Antibody variants against a bacterial response regulator

The antibody Fv covered a largely helical surface of a bacterial response regulator, formed by one helix near each end of the target sequence and the loops beside them. Leucines and phenylalanines lay there among charged and polar side chains.

Target sequence: MAMPLLVSVVDDDESVRESLPDLLKEFGFAVQAFSSAKEFLASGDVDSTRCLILDIAMPGMSGPDLQRELVQRGQPIPIIFITAHGDVTDRPRLIRLGAVECLFKPFSEAALLKALNAALLGR

Starting design: VH: EVQLVQSGAEVKKPGESLKISCKGSGYTSILYIMGWVRQMPGKGLEWMGIIILYNSKIRYSPSFQGQVTISADKSITTAYLQWSSLKASDTAMYYCARLFGGLSDSDFGLWGQGTLVTVSS VL: DIVMTQTPLSSPVTLGQPASISCRSSQSLGSELFGNPLSWLQQRPGQPPRLLIYEDSNRYSGVPDRFSGSGAGTDFTLKISRVEAEDVGVYYCMQDSVLSPTFGGGTKVEIK

The predicted pose of the binder on its target:
């Protein structure tokens, strides 16, 4: 199957929105980036997103808030959380809520690829 | 168990063509990067290039651009390394390696067993 | 284009003693989003290379805890706390950014 899979990136950090899509496109994905959870939810891309890379701490609707909203809507998307925060207690809760992985910035390209493979093979 | 299995050793003459293979066995991931590495006798490791199987994007090391062809058949998870005209200086051990991708720590950092290519008159 | 320089070229070691291998990159490896893409490989005599350490300090699955990696900026170190006979071989550092990896020249560890 040669069709590009859509990965959506939601992070209020402009440097993430500038650099992460370039890497994902090199991996062969279609990519859309959003500065907020609400922007993502209002987009036409929710139903077509195959994996969501999602910042935990965002103003307004947080990453975990978005995760819960998607489950509540019946739209479970595989989620890879990213965070600058090293709070280990959040990770087990996020995994229990169905997240594929939680990556701490800075993270390796290898760790991202591993998480992407887990997210996409599980579908 | 995930493995990279390479085609067997080759003895060739200068000017002949050659295509060697590296097949992933076990379960394959959607995103999967395969690289080729040369090790000349008694020398270190040199990256030759990589291929992303998902979209067949290839990146050659500058030293090997135009010297070899890297390709893949993603339907059988196989990468290839090909010469149109071998030189004696191509005598080396050639490894394939899986840099990234997979479900566990053991699914990346994998190396094939090597293919010895000997080019002599 | 990133040149990786390893020292020493050869490290003869008495069994049970530590060994330390240095690797220097020609430029800083990491970024604010991505960590240091620096790996250490072991090649035992007659065998293909195998991954020991990735992301400068993470041990790969099945690698004994006597192997450790550290580093920052351009300077990276692999340490073996107690060298065993099975540790004989050549060790390579590798900067392993996805599209343009490069290797160090290798360090031979041998028992004296």
């Amino acid at each position: 199957m040669a069709m590009p899979l859509l990965v959506s990136v939601v992070d209020d950090d402009e440097s993430v929105r500038e650099s992460l899509p370039d890497l994902l496109k090199e991996f062969g994905f279609a990519v859309q980036a959003f500065s907020s959870a609400k922007e993502f939810l209002a987009s036409g891309d929710v139903d077509s997103t195959r994996c969501l890379i999602l910042d935990i701490a965002m103003p307004g609707m947080s990453g975990p808030d978005l995760q819960r909203e998607l489950v509540q809507r019946g739209q479970p998307i595989p989620i890879i959380f990213i965070t600058a925060h090293g709070d280990v207690t959040d990770r087990p809760r996020l995994i229990r809520l169905g997240a594929v992985e939680c990556l701490f910035k800075p993270f390796s390209e290898a760790a991202l690829l591993k998480a992407l493979n887990a997210a996409l093979l599980g579908r | 168990e995930v493995q990279l299995v390479q085609s067997g050793a080759e003895v060739k003459k200068p000017g002949e063509s050659l295509k060697i293979s590296c097949k992933g066995s076990g379960y394959t991931s959607i995103l999967y990067i395969m690289g080729w590495v040369r090790q000349m006798p008694g020398k270190g490791l040199e990256w030759m290039g990589i291929i992303i199987l998902y979209n067949s994007k290839i990146r050659y090391s500058p030293s090997f651009q135009g010297q070899v062809t890297i390709s893949a058949d993603k339907s059988i998870t196989t990468a290839y390394l090909q010469w149109s005209s071998l030189k004696a200086s191509d005598t080396a051990m050639y490894y394939c390696a899986r840099l990234f991708g997979g479900l566990s720590d053991s699914d990346f950092g994998l190396w094939g067993q090597g293919t010895l290519v000997t080019v002599s008159s | 284009d990133i040149v990786m320089t390893q020292t020493p070229l050869s490290s003869p070691v008495t069994l049970g003693q530590p060994a330390s291998i240095s690797c220097r990159s020609s430029q800083s490896l990491g970024s604010e989003l991505f960590g240091n893409p620096l790996s250490w490989l072991q090649q035992r005599p007659g065998q293909p290379p195998r991954l020991l350490i990735y992301e400068d300090s993470n041990r790969y699955s099945g690698v004994p805890d006597r192997f450790s990696g550290s580093g920052a900026g351009t300077d990276f170190t692999l340490k073996i706390s107690r060298v065993e006979a099975e540790d004989v071989g050549v060790y390579y550092c590798m900067q392993d950014s996805v599209l343009s990896p490069t290797f160090g020249g290798g360090t031979k560890v041998e028992i004296k």

Every structure and outcome here reflects how a structure prediction model saw the interface, and none was measured in a laboratory. Numbering is sequential along each chain. Binder residues are marked VH or VL, and unmarked residues belong to the target. Each mutant was compared with its parent, the best design up to that point.

The first mutant combined VH aspartate 105 to asparagine, VL glycine 35 to proline and VL valine 98 to leucine, and it scored below the starting design. In that parent, VH Asp105 formed a salt bridge with Lys114, VL Gly35 shared a backbone hydrogen bond with Phe107, and VL Val98 lay against Phe27 and Glu109. Asparagine lacks the charge and proline restricts the backbone, but the mutant could not be placed reliably on the target, so the cause remained uncertain.

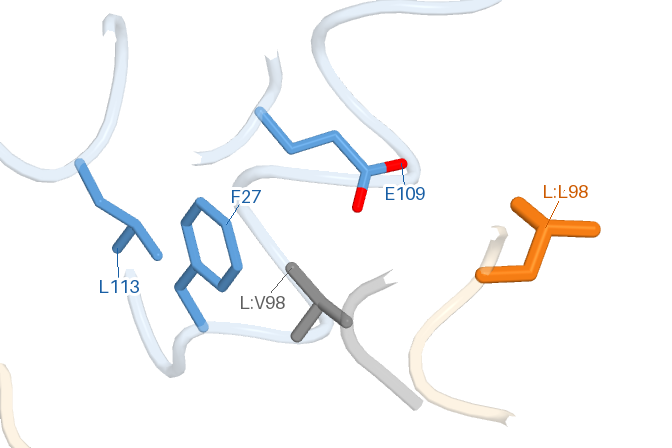
VL valine 98 to leucine is overlaid on the parent's pose, with the old side chain gray, the new one orange, and target Phe27, Glu109 and Leu113 blue. Here and below, any dashes link polar atoms that lie close in one sampled model; the text goes by what most predictions agree on, which may be fewer bonds.

Pairing VH leucine 31 to isoleucine with VL leucine 99 to phenylalanine gave a mutant that scored above the parent, and both substitutions were carried forward. Like the leucine before it, VH Ile31 packed against Phe29, Leu113 and Asn117 and made a backbone hydrogen bond to Asn117. VL Phe99 kept the contact with Glu26. A closer hydrophobic fit was plausible, although neither substitution was tested alone.

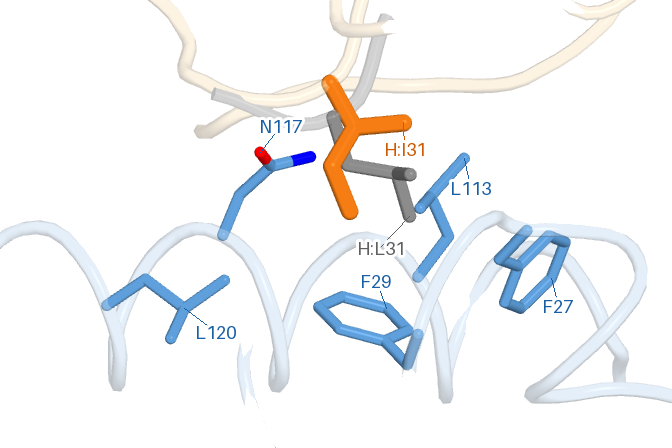
VH leucine 31 to isoleucine is shown among Phe27, Phe29, Leu113, Asn117 and Leu120.

With VH isoleucine 31 to phenylalanine and VH glycine 102 to glutamine, the design scored below the parent. VH Ile31 had sat between Phe29 and Leu113, while VH Gly102 had only grazed Lys114 and Asn117. Either larger side chain may have crowded the helix, but the prediction gave no dependable pose in which to check this.

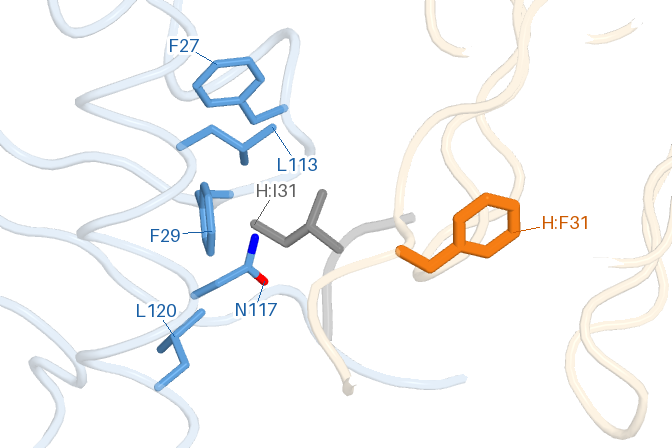
VH isoleucine 31 to phenylalanine is overlaid on the parent's pose beside Phe29, Leu113 and Asn117.

The single substitution of VH lysine 57 to arginine scored about level with the parent and was not kept. Lysine had formed a salt bridge with Glu26 and a hydrogen bond to the Lys25 backbone. Arginine preserved the bridge and traded that hydrogen bond for packing against Glu26, suggesting that either positive side chain suited this acidic spot.

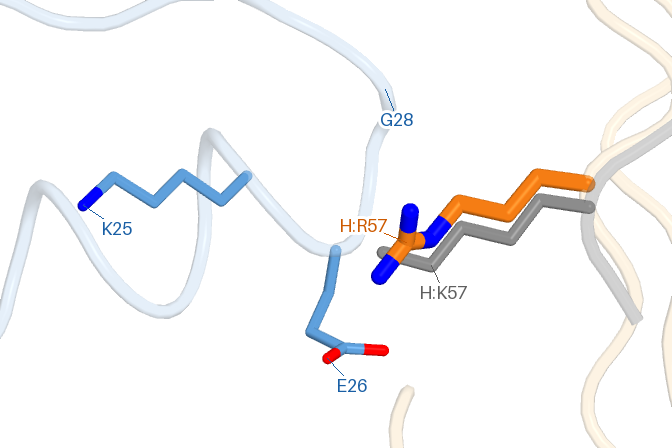
VH lysine 57 to arginine is shown with Lys25, Glu26 and Gly28.

A mutant carrying VH phenylalanine 108 to arginine, VL aspartate 56 to valine and VL tyrosine 60 to alanine scored above the parent and replaced it. None of the old residues had touched the target consistently, and of the new ones only VH Arg108 brushed it, at Ala110. Direct contacts did not explain the gain.

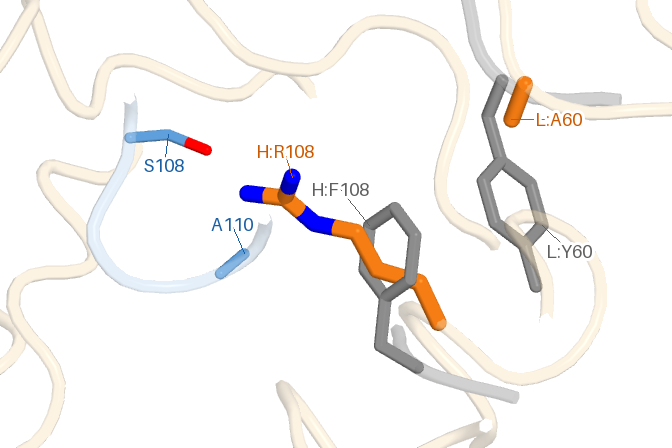
VH phenylalanine 108 to arginine and VL tyrosine 60 to alanine appear with target Ser108 and Ala110.

VL phenylalanine 34 to leucine, together with VL serine 97 to isoleucine, scored below the parent. The ring of VL Phe34 had reached Leu20, Leu23, Phe107 and Glu109, whereas the smaller leucine missed Leu20. VL residue 97 skimmed Glu109 in both designs. Poorer filling of the hydrophobic patch was a likely contributor, though the second substitution could also have mattered.

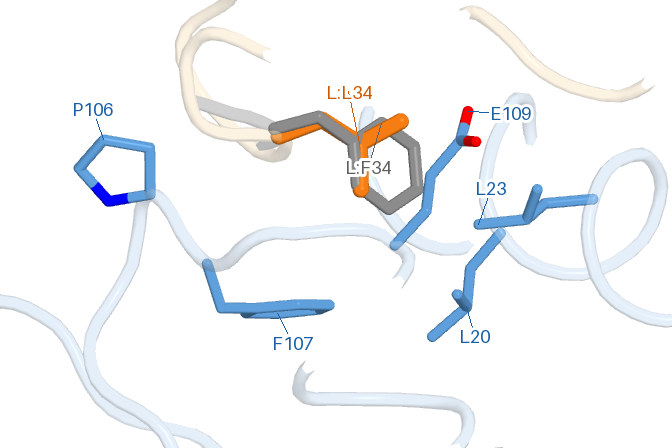
VL phenylalanine 34 to leucine is shown against Leu20, Leu23, Phe107 and Glu109.

Changing VH isoleucine 30 to tryptophan, VH serine 104 to lysine and VH aspartate 105 to glutamate produced a mutant that scored below the parent. Tryptophan kept the contacts with Asn117, Leu120 and Leu121 and added Leu5, but VH Tyr54 stopped packing there. VH residue 104 remained marginal. Glutamate lost the salt bridge to Lys114 despite keeping its charge, which suggested that side-chain length mattered to that pairing.

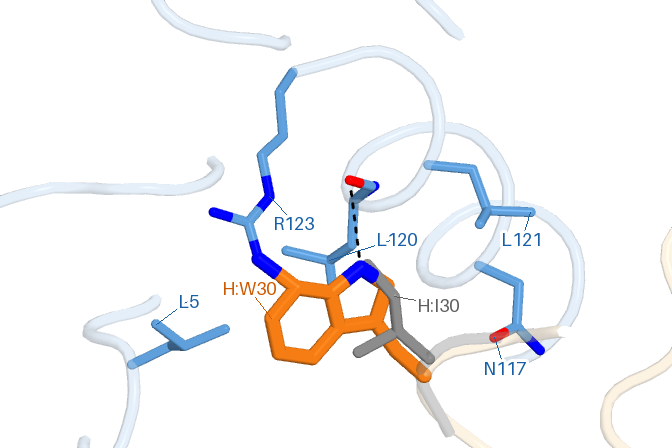
VH isoleucine 30 to tryptophan is shown near Leu5, Asn117, Leu120 and Leu121.

The combination of VH isoleucine 30 to serine, VH glycine 101 to histidine and VL glutamate 32 to tyrosine scored about the same as the parent, which was retained. The pose shifted. VH residue 30 left Leu120 and Leu121, VH residue 101 gave up its backbone bond to Asn117, and VH Ile31 came away from Phe29 and Leu113. In apparent compensation, the unchanged VH Tyr32 settled against Leu113, Lys114 and Asn117, and the new VL Tyr32 hydrogen-bonded to Asp13.

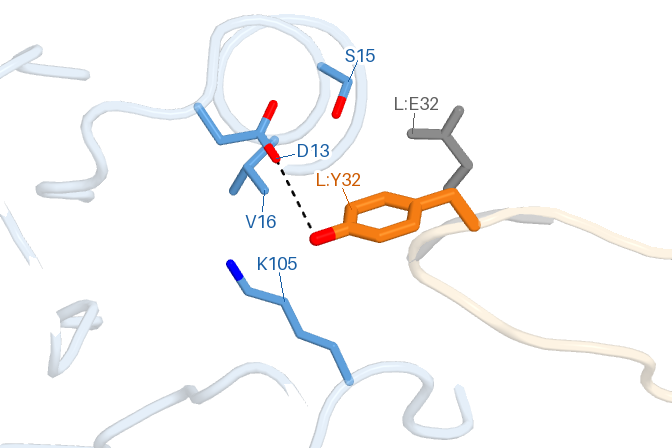
VL glutamate 32 to tyrosine appears beside Asp13, Ser15, Val16 and Lys105.

VH leucine 103 to valine scored on a par with the parent and was set aside. The shorter side chain still met Asn117 and Ala118 but no longer reached Leu121, and VH Gly101 lost its backbone bond to Asn117. Neither lost contact seemed essential.

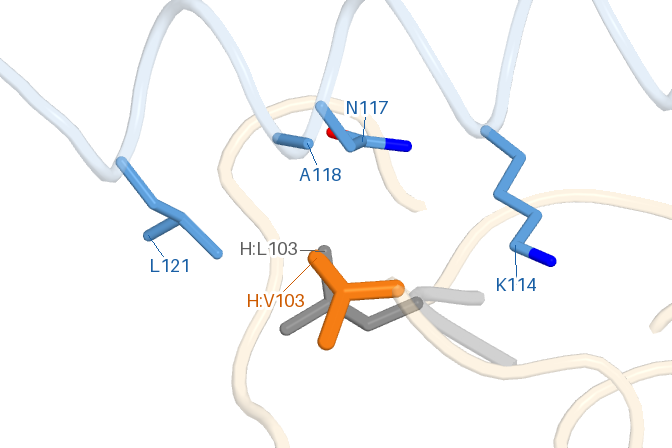
VH leucine 103 to valine is shown with Lys114, Asn117, Ala118 and Leu121.

VL proline 101 to isoleucine scored far above the parent and was carried forward. Neither residue made a lasting contact with the target, so the effect was presumably indirect, perhaps because removing the proline ring let the third VL binding loop settle differently. VL Ser97 gained a hydrogen bond to Glu109, VH Phe100 gained packing against that glutamate, and VL Phe34 reached Ser19. Meanwhile, the backbone bonds from VH Gly101 to Asn117 and from VL Gly35 to Phe107 disappeared, as did a contact between VL Phe99 and Phe27.

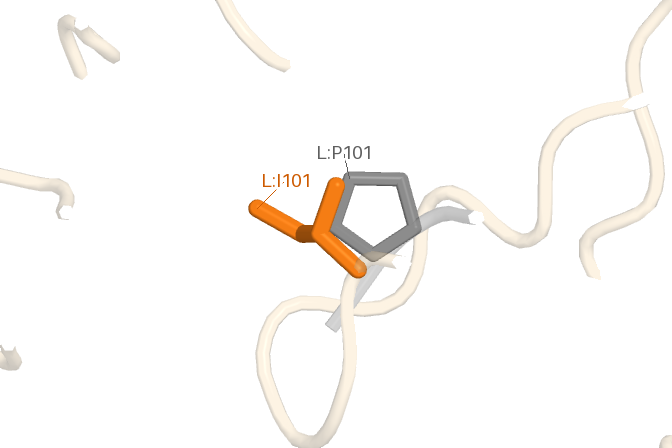
VL proline 101 to isoleucine is shown with no target residue near enough to draw.

A mutant with VH tyrosine 54 to aspartate, VH phenylalanine 100 to aspartate and VH glycine 102 to tyrosine scored far below the parent. VH Phe100 had spanned Phe27, Glu109, Ala110 and Leu113, while aspartate only grazed Leu113. VH residue 54 lost its packing and hydrogen bond with Leu5, VH Tyr102 added little, and VH Leu103 left Asn117. A negative charge beside hydrophobic residues and Glu109 was probably costly, although that substitution was not isolated.

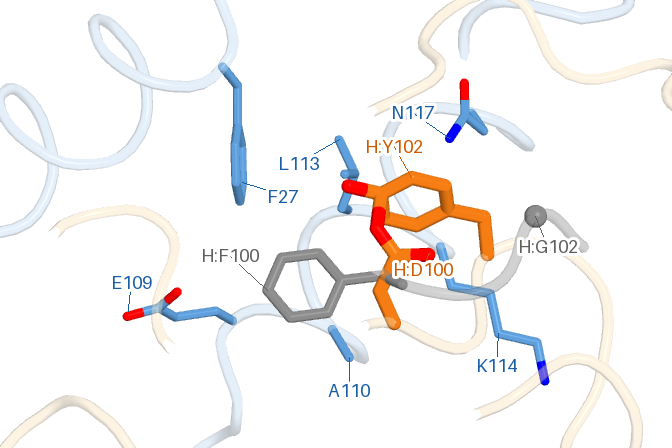
VH phenylalanine 100 to aspartate and VH glycine 102 to tyrosine appear with Phe27, Glu109, Leu113 and Lys114.

After VH serine 29 to glutamate, the design scored much like the parent, and serine stayed. Both side chains rested against Asn117, and the added charge found no salt-bridge partner.

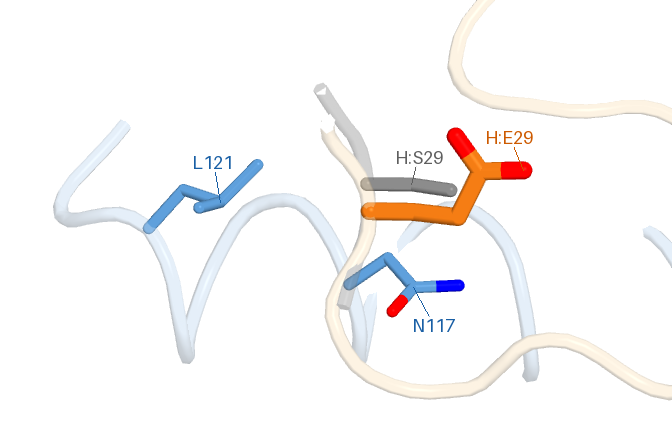
VH serine 29 to glutamate is shown beside Asn117 and Leu121.

Together, VH isoleucine 31 to valine, VH leucine 103 to glutamine and VL phenylalanine 34 to valine scored below the parent. VH Val31 kept its backbone bond to Asn117 but stopped packing there, and polar VH Gln103 gave up close contact with Asn117 and Leu121. VL Val34 met Glu109 in place of Ser19, Leu20, Leu23 and Phe107. The lost packing apparently outweighed a restored backbone bond between VL Gly35 and Phe107.

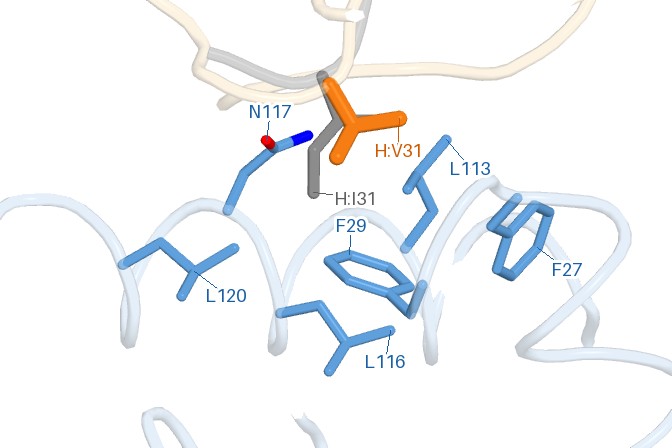
VH isoleucine 31 to valine is shown among Phe29, Leu113, Leu116 and Asn117.

The mutant bearing VH isoleucine 31 to tryptophan, VH tyrosine 54 to phenylalanine and VH serine 104 to glutamate scored below the parent. Tryptophan held Phe29 but lost Leu113 and Asn117, consistent with limited room for a ring. VH Phe54, lacking the hydroxyl, lost both interactions with Leu5, and VH Glu104 lost the faint contact with Lys114.

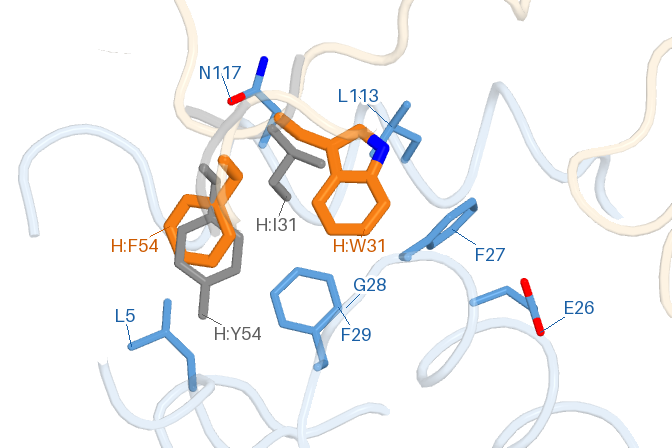
VH isoleucine 31 to tryptophan and VH tyrosine 54 to phenylalanine appear with Leu5, Phe29, Leu113 and Asn117.

Combining VH isoleucine 31 to valine, VH tyrosine 54 to glycine and VL glutamate 32 to proline gave a mutant that scored about even with the parent and was not adopted. VH Val31 kept Leu113 and its backbone bond to Asn117, VH Gly54 lost Leu5, and VL residue 32 still just brushed Pro106. New contacts may have compensated: VH Ile30 packed against Asn117, the VH Gly102 backbone bonded to it, and VH Asn55 bonded to the Phe27 backbone.

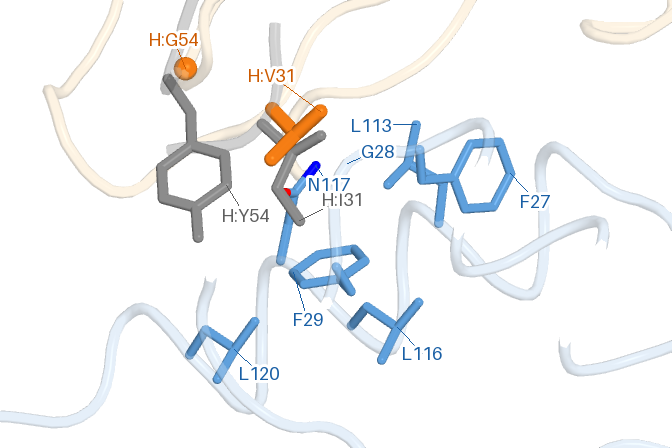
VH isoleucine 31 to valine and VH tyrosine 54 to glycine appear with Phe27, Gly28, Phe29, Leu113 and Asn117.

The best design overall was the mutant that introduced VL Ile101. It also carried VH Ile31, VH Arg108, VL Val56, VL Ala60 and VL Phe99, and it scored far above the start with a confidently predicted interface.

Final design: VH: EVQLVQSGAEVKKPGESLKISCKGSGYTSIIYIMGWVRQMPGKGLEWMGIIILYNSKIRYSPSFQGQVTISADKSITTAYLQWSSLKASDTAMYYCARLFGGLSDSDRGLWGQGTLVTVSS VL: DIVMTQTPLSSPVTLGQPASISCRSSQSLGSELFGNPLSWLQQRPGQPPRLLIYEVSNRASGVPDRFSGSGAGTDFTLKISRVEAEDVGVYYCMQDSVFSITFGGGTKVEIK

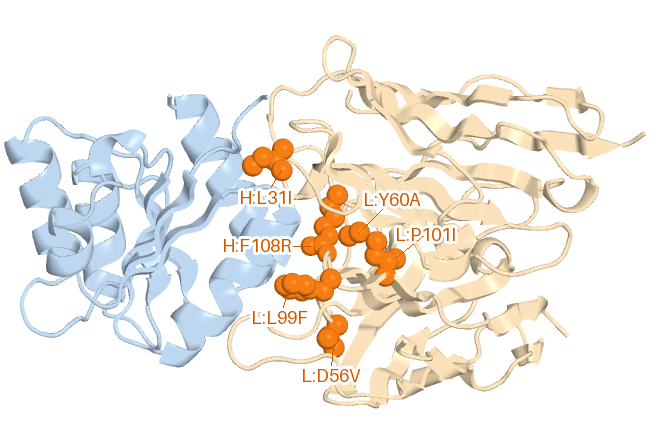
The final complex shows the target in pale blue and the binder in pale orange, with side chains that differ from the start as orange spheres.

The predictions favored hydrophobic coverage of both helices: aromatic rings at VH 100, against Phe27 and Leu113, and at VL 34, against Leu20, Leu23 and Phe107, with a medium aliphatic side chain at VH 31. VL Leu33, never varied, added packing and a backbone bond to Phe107. Around these they favored a positive residue at VH 57 for Glu26, aspartate at VH 105 for Lys114, and hydrogen bonds from VL Ser97 and the VL Val98 backbone to Glu109. The clearest single preference was for isoleucine over proline at VL 101, away from direct contact. VH 29 tolerated glutamate and VH 103 valine, while VH Tyr54 was dispensable in one combination. The predictions disfavored designs with an aromatic ring at VH 31, a smaller residue at VL 34, aspartate at VH 100 or a replacement for VH Asp105, although each of these warnings came from mutants with several substitutions.